The target is acetolactate synthase from Rhodobacterales, possibly a single domain of it.

Target sequence: MALAVASAASTTLANNLLPVPSGQPVELGNVLLDTNPGELWVRFRFIAPKIGSTVGQISYDVSVIDMAHLCQTLAIPYVAQHELEPARVVISFSDRAVEFGASDPDVTQFFEVYRLEQSMCIWEAL

Starting minibinder sequence: MSEEERLERALALSERMLRDPNEADFFRQHLQRRRRTASSRERRIYDILLEKVEEYMRRRAAA

Structure prediction before any mutation:
């Protein structure tokens, strides 16, 4: 147990955790700018360890609400700050860190695709 | 949006998702989750998308 400066209830690193409606622990892993082919898709890749838990697993349906929240509260400000014009935004949750382009059958991953209109995330229902 | 437009958009997005072969299995699992709770109308769309993804994965495995 690290004596961190953060007093995190039900988390290990409160400074890295992002608030989401379900209360599950979520942190940003990385952001990828994907231009293959041509049009920009920005992928926000989060770590959400409880989606892969065998006990108290956070379901896909609960996570969809959290992902929409993160698209609106994190992705929208991010693309504005960096002056990006993505054709699509992808929000993904993985239960553990995985390198982009790596295949790991033990990883649980959920994701959703959005388009951005007038600073709003529009769910593509893919 | 009409069902035809819905399907056309979904097919285009699926084509983009499949350009990363390391992500194809995650995409297949995603479609399976969506299909599980879909209405009968939406289920038909997911059946079509899953057929495309599974054919893509079979062709990649054969190469």
């Amino acid at each position: 147990m690290a004596l961190a400066v953060a007093s995190a209830a039900s988390t290990t690193l409160a400074n890295n955790l992002l608030p989401v409606p379900s209360g599950q622990p979520v942190e940003l892993g990385n952001v990828l700018l994907d231009t293959n082919p041509g049009e920009l898709w920005v992928r926000f890749r989060f770590i959400a360890p409880k989606i892969g838990s065998t006990v108290g697993q956070i379901s896909y349906d609960v996570s969809v609400i959290d992902m929409a929240h993160l698209c609106q509260t994190l992705a929208i400000p991010y693309v504005a700050q960096h002056e990006l014009e993505p054709a699509r935004v992808v929000i993904s949750f993985s239960d553990r860190a995985v390198e982009f382009g790596a295949s790991d059958p033990d990883v649980t991953q959920f994701f959703e695709v959005y388009r951005l209109e007038q600073s709003m995330c529009i769910w593509e229902a893919l | 949006m009409s069902e035809e437009e819905r399907l056309e958009r979904a097919l285009a997005l699926s084509e983009r998702m499949l350009r990363d072969p390391n992500e194809a299995d995650f995409f297949r699992q995603h479609l399976q989750r969506r299909r599980r709770t879909a209405s009968s109308r939406e289920r038909r769309i997911y059946d079509i998308l899953l057929e495309k993804v599974e054919e893509y994965m079979r062709r990649r495995a054969a190469a």

All structures and outcomes here were predicted by computation, and none was confirmed by experiment.

The first variant changed the binder's L to F at position 13 and M to F at position 17, both in helix 1. L13 had rested against target W41, R88, E124 and L126, and M17 against target W41 and F111. The calculation disfavored the pair, so the starting sequence remained the working design. Both rings kept the old partners, but binder R6, R19 and F26 lost contacts, while R19 and E23 gained salt bridges. The extra bulk may have shifted how the binder sat.

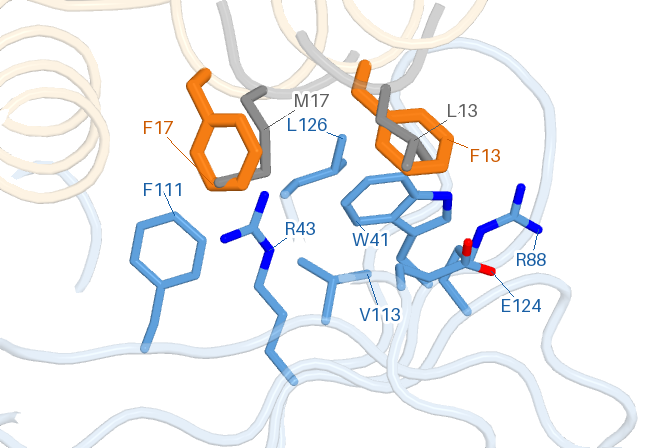
L to F at position 13 and M to F at position 17 near target W41 and F111, with old side chains gray, new ones orange and target residues blue. Dashes in these pictures mark polar contacts in a single prediction; the text follows the consensus of the predictions, so the two can differ.

Next came M to Y at position 17 and R to E at position 33. M17 had touched target W41 and F111, while R33, in helix 2, had lain against target Y60 and F110 and hydrogen-bonded to the Q109 backbone. This variant was strongly disfavored and could not be placed reliably on the target. A larger, more polar side chain at 17 or the charge reversal at 33 could have been responsible.

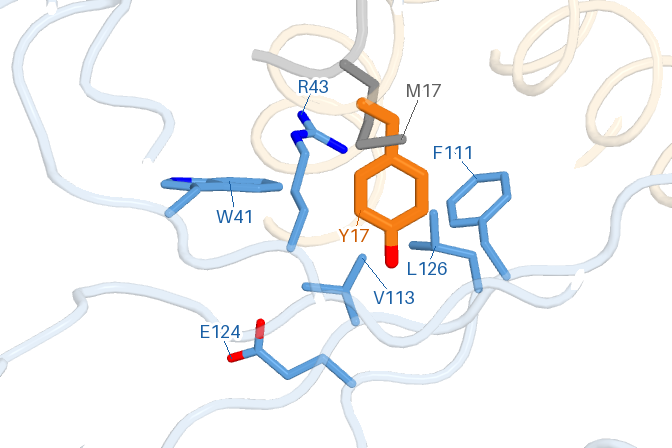
M to Y at position 17, near target W41, F111 and V113.

R to L at position 16 was paired with R to Y at position 33, the neighbor of target Y60 and F110. From helix 1, R16 had formed a salt bridge with target D34, hydrogen-bonded to the backbone of D34, N36 and E39, and leaned on N36, P37 and W41. The combination was disfavored. L16 kept only the packing against target P37 and W41, and Y33 only that against Y60 and F110. Lost polar bonds were a plausible cost, since a leucine side chain can form none.

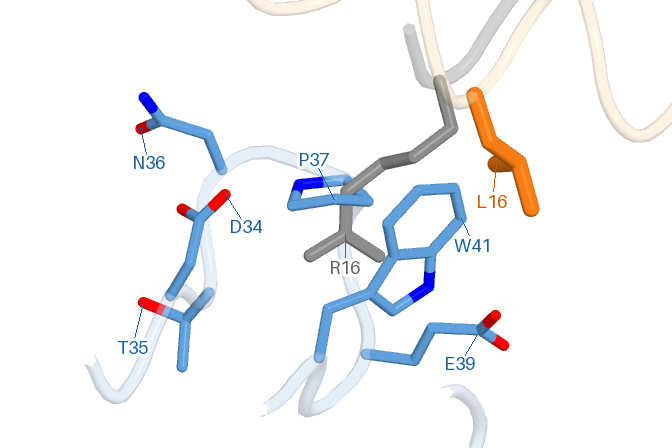
R to L at position 16, near target D34, P37 and W41.

Another variant combined L to R at position 13 with R to F at position 16. Both original residues had touched target W41, with L13 also beside target R88. The calculation disfavored it heavily and gave no dependable binding arrangement. Placing a positive charge near R88 while removing the hydrogen bonds of binder R16 may have unseated helix 1.

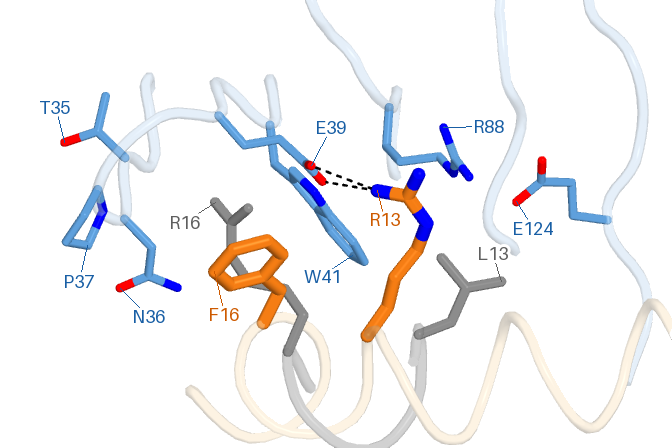
L to R at position 13 and R to F at position 16, near target P37, W41 and R88.

The edits L to E at position 13 and R to K at position 19 were tried together. L13 had sat among target W41, R88, E124 and L126, and R19, late in helix 1, had touched target P37. The result was disfavored by a wide margin, with the binder's placement left uncertain. Lysine preserved the charge at 19, so the likelier problem was a carboxylate replacing a nonpolar contact beside target E124.

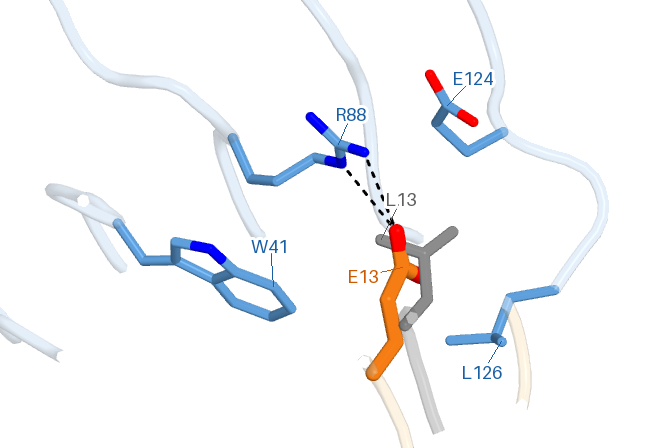
L to E at position 13, near target W41, R88 and E124.

Also in helix 1, R to M at position 9 accompanied S to Y at position 14. R9 had made a salt bridge with target E124 despite the nearby positive charge of R115, and S14 had only grazed target L126. The calculation strongly disfavored this variant. M9 lay against target E124 and L126, and Y14 hydrogen-bonded to the L126 backbone, but binder L13 lost touch with E124 and binder F27 with L126. The new contacts apparently did not repay the missing salt bridge and disturbed packing.

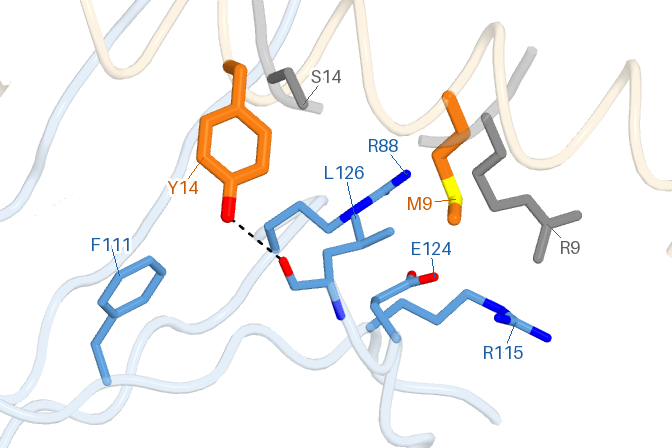
R to M at position 9 and S to Y at position 14, near target R115, E124 and L126.

R to F at position 16 returned, now with M to L at position 17. R16 had bonded to the target segment from D34 to E39, and M17 had spanned target W41 and F111. These edits were heavily disfavored. F16 lay against target P37, E39 and W41 without polar bonds, and L17 reached only W41. Nonpolar contact seemed a poor substitute for arginine's bonds, and branched leucine may have lacked methionine's reach.

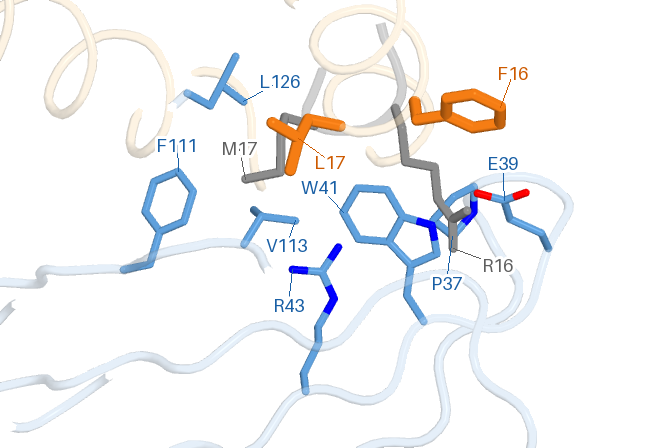
R to F at position 16 and M to L at position 17, near target P37, W41 and F111.

The next variant made R to S at position 16 and N to L at position 22. R16 had paired with target D34, while N22, early in helix 2, had touched target G101 and hydrogen-bonded to its backbone. The calculation disfavored the change by a large margin. S16 touched target W41 and hydrogen-bonded to R43, and L22 merely brushed target A102. Serine was probably too short to replace arginine's bonds, though the loss at G101 could also have mattered.

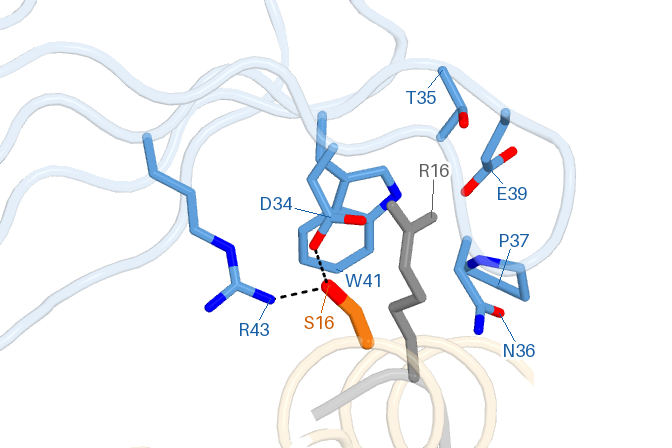
R to S at position 16, near target D34, W41 and R43.

Toward opposite ends of helix 1, R to W at position 6 was combined with R to I at position 19. R6 had hydrogen-bonded to the backbone of target A125, and R19 had rested on target P37. This pair was strongly disfavored. W6 hardly reached target E124 and A125, and I19 lay against target N36 instead of P37. Trading a hydrogen bond for a large ring with little to pack against may have contributed.

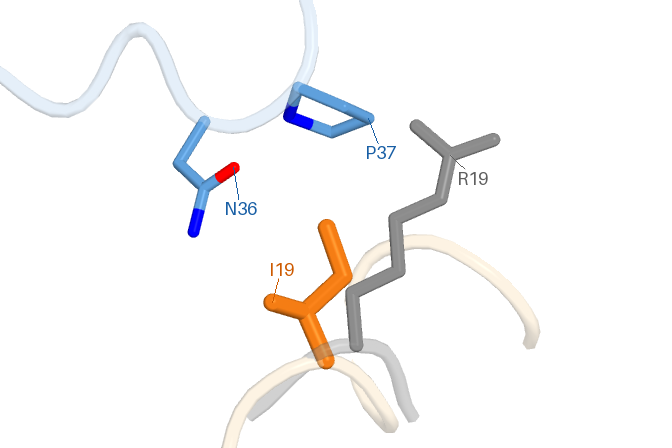
R to I at position 19, near target N36 and P37.

R to P at position 16 came with F to R at position 27. R16 had held the target segment around D34, and F27, in helix 2, had contacted target F111 and L126. The calculation disfavored the variant. P16 touched target P37 and W41, while R27 stayed against target F111 and hydrogen-bonded to its backbone and that of L126. These bonds seemingly did not offset those lost at 16, and proline may also have strained the helix.

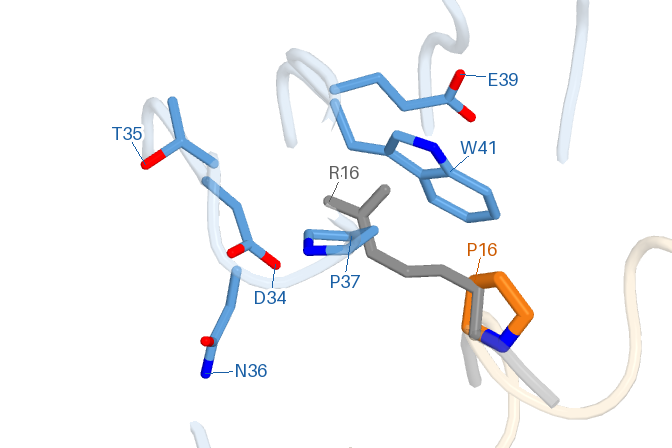
R to P at position 16, near target D34, P37 and W41.

R to A at position 19 was tried with F to Y at position 26. R19 had touched target P37, and F26, in helix 2, had lain against target V107 and Q109. The calculation favored this variant, and both edits entered the working design. A19 still touched P37, while Y26 kept Q109 and hydrogen-bonded to the backbone of target D104. Binder R16 and E23 also gained bonds to the backbone of target P37 and G101, respectively. The added hydroxyl plausibly helped, but neither edit was tested alone.

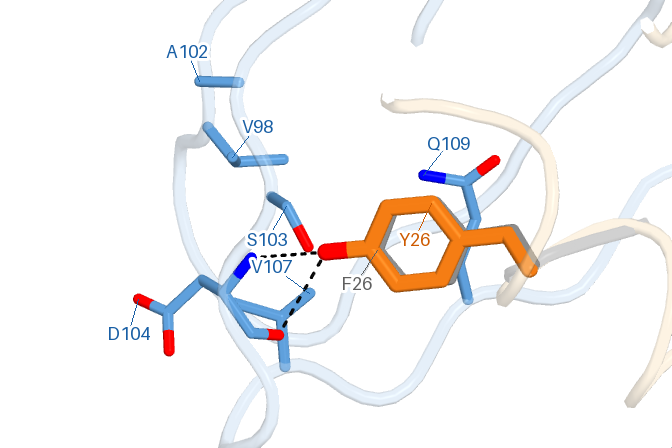
F to Y at position 26, near target D104, V107 and Q109.

On that background came R to D at position 6 and D to S at position 20. R6 had bonded to the backbone of target A125, and D20, in the loop after helix 1, had touched target F100. The pair was disfavored. S20 kept the F100 contact, but D6 made no lasting contact with the target. Aspartate is short and cannot donate arginine's hydrogen bond, which may have outweighed the bonds gained elsewhere.

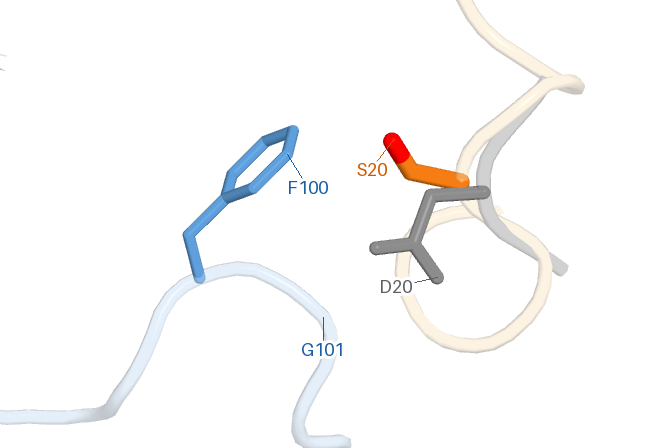
D to S at position 20, near target F100 and G101.

A further variant joined R to T at position 16 with Y to S at position 26. R16 had bonded to target D34, P37 and E39, while Y26 had bonded to target D104 and rested on Q109. It was strongly disfavored by the calculation. T16 only lay against target E39 and W41, S26 scarcely reached target F111, and binder N22 and E23 lost their bonds to target G101. Shortening both side chains probably loosened the two helices' hold at once.

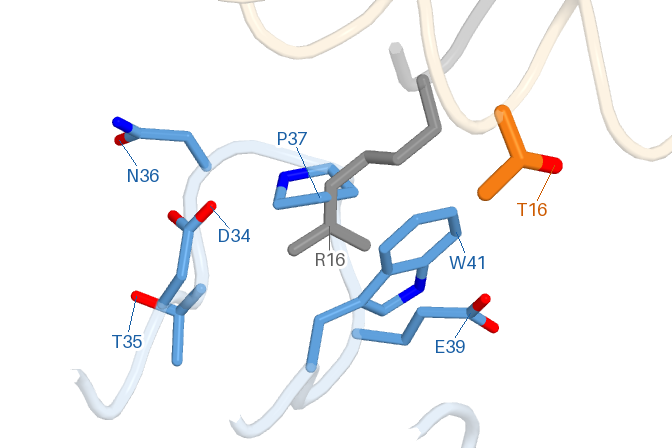
R to T at position 16, near target D34, E39 and W41.

Within helix 2, E to R at position 23 was paired with R to G at position 33. E23 had touched target F100 and G101 and bonded to the G101 backbone, and R33 had covered target Y60 and F110. The calculation heavily disfavored these edits, and no trustworthy complex emerged. The charge reversal at 23 may have been unsuitable, while glycine at 33 removed a packing side chain and could have weakened the helix.

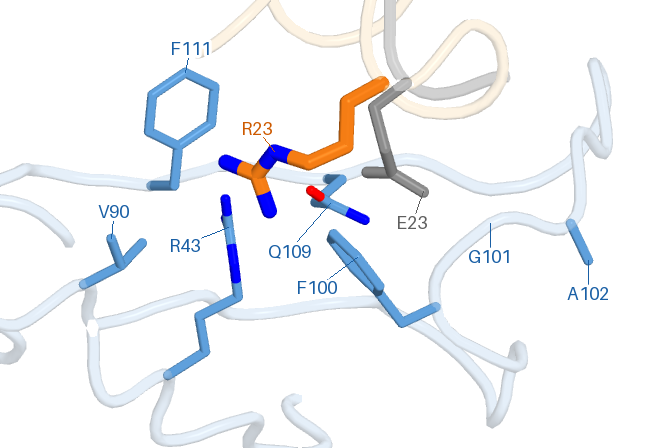
E to R at position 23, overlaid on the working design's pose near target R43, F100 and G101.

N to G at position 22 was then combined with R to Y at position 33. N22 had bonded to the backbone of target G101, and R33 to that of target Q109 while lying against Y60 and F110. This variant was favored by the calculation and became the working design. G22 only skimmed target G101, A102 and S103, and Y33 kept the Y60 and F110 packing without the hydrogen bond. The contacts alone did not explain the gain, although a ring may have suited those aromatic neighbors. The same tyrosine had been disfavored alongside leucine at 16, suggesting that the loss of binder R16 was the cost there.

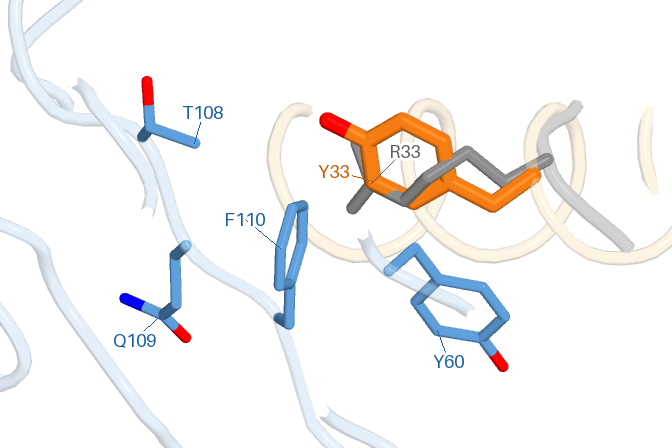
R to Y at position 33, near target Y60 and F110.

E to Q at position 23 and D to L at position 25 followed, both in helix 2. E23 had contacted target F100 and bonded to the G101 backbone, whereas D25 had hardly met target S103. The calculation disfavored the pair. Q23 kept F100 but lost G101, and L25 settled against target S103 and P105. Binder G22 gained a hydrogen bond, but R16 and Y46 lost theirs to target P37 and L126, respectively, so the local gains may have come at the expense of the wider fit.

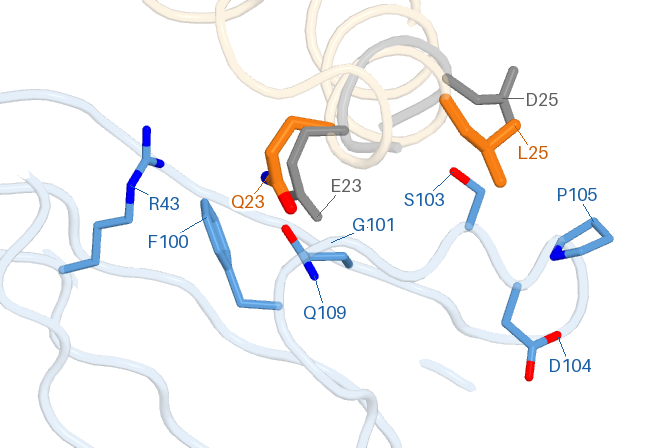
E to Q at position 23 and D to L at position 25, near target F100, G101, S103 and P105.

Another variant carried L to F at position 31, in helix 2, and S to T at position 39, in the following loop. Neither original residue had made lasting contact with the target. It was disfavored by a wide margin, and its docking was uncertain. Interface contacts offered no explanation, though the larger side chains might have disturbed the binder's own fold.

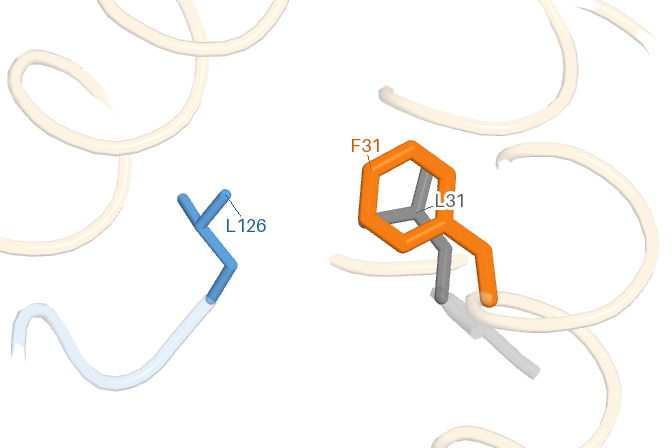
L to F at position 31, shown with target L126.

L to E at position 13 was tried again, this time with E to K at position 23. L13 had nestled against target W41, R88, E124 and L126, and E23 against target F100 and G101. The calculation strongly disfavored the variant and could not settle on a placement. This echoed the earlier variants with a charge at 13 or a positive residue at 23, so either edit could have contributed.

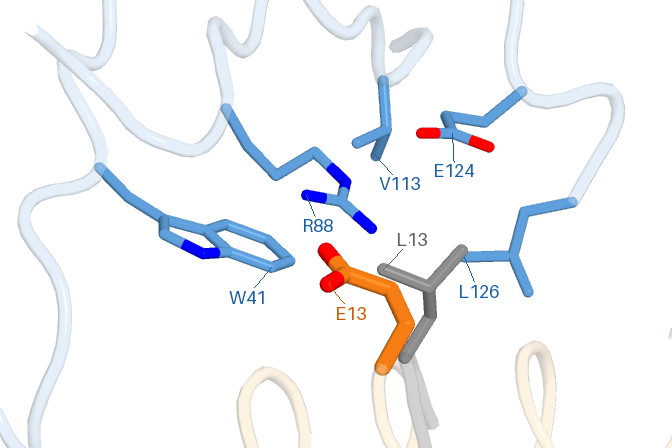
L to E at position 13, overlaid on the working design's pose near target W41, R88 and E124.

The best design overall carried R to A at position 19, N to G at position 22, F to Y at position 26 and R to Y at position 33. The calculation strongly favored it over the start, and its interface was predicted with confidence.

Final sequence: MSEEERLERALALSERMLADPGEADYFRQHLQYRRRTASSRERRIYDILLEKVEEYMRRRAAA

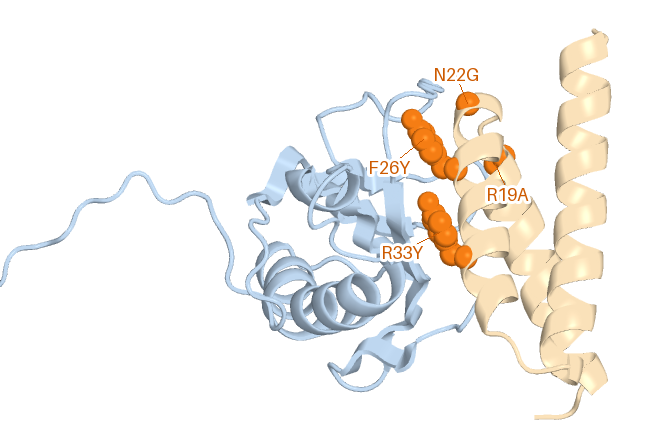
The whole final complex, with the target pale blue, the binder pale orange and the side chains that differ from the start as orange spheres.

Because edits came in pairs, the preferences at single positions remained inferences. In helix 1, the predictions favored medium-sized nonpolar side chains, L13 and M17, against target W41. Around them they favored arginines: R16 for target D34 and the nearby backbone, R9 for target E124, and R6 for the backbone of target A125. In helix 2 they favored E23 at target F100 and G101, Y26 reaching the backbone of target D104, and Y33 against target Y60 and F110. Binder F27, H30, R34 and Y46 completed the modelled interface around target F111, W123 and L126, and small residues sufficed at binder positions 19 and 22.

The predictions argued most consistently against replacing binder R16, since every variant that did so was disfavored. They also weighed against charge at 13, aromatic bulk at 13 and 17, a positive residue at 23, a short side chain at 26, and glutamate or glycine at 33.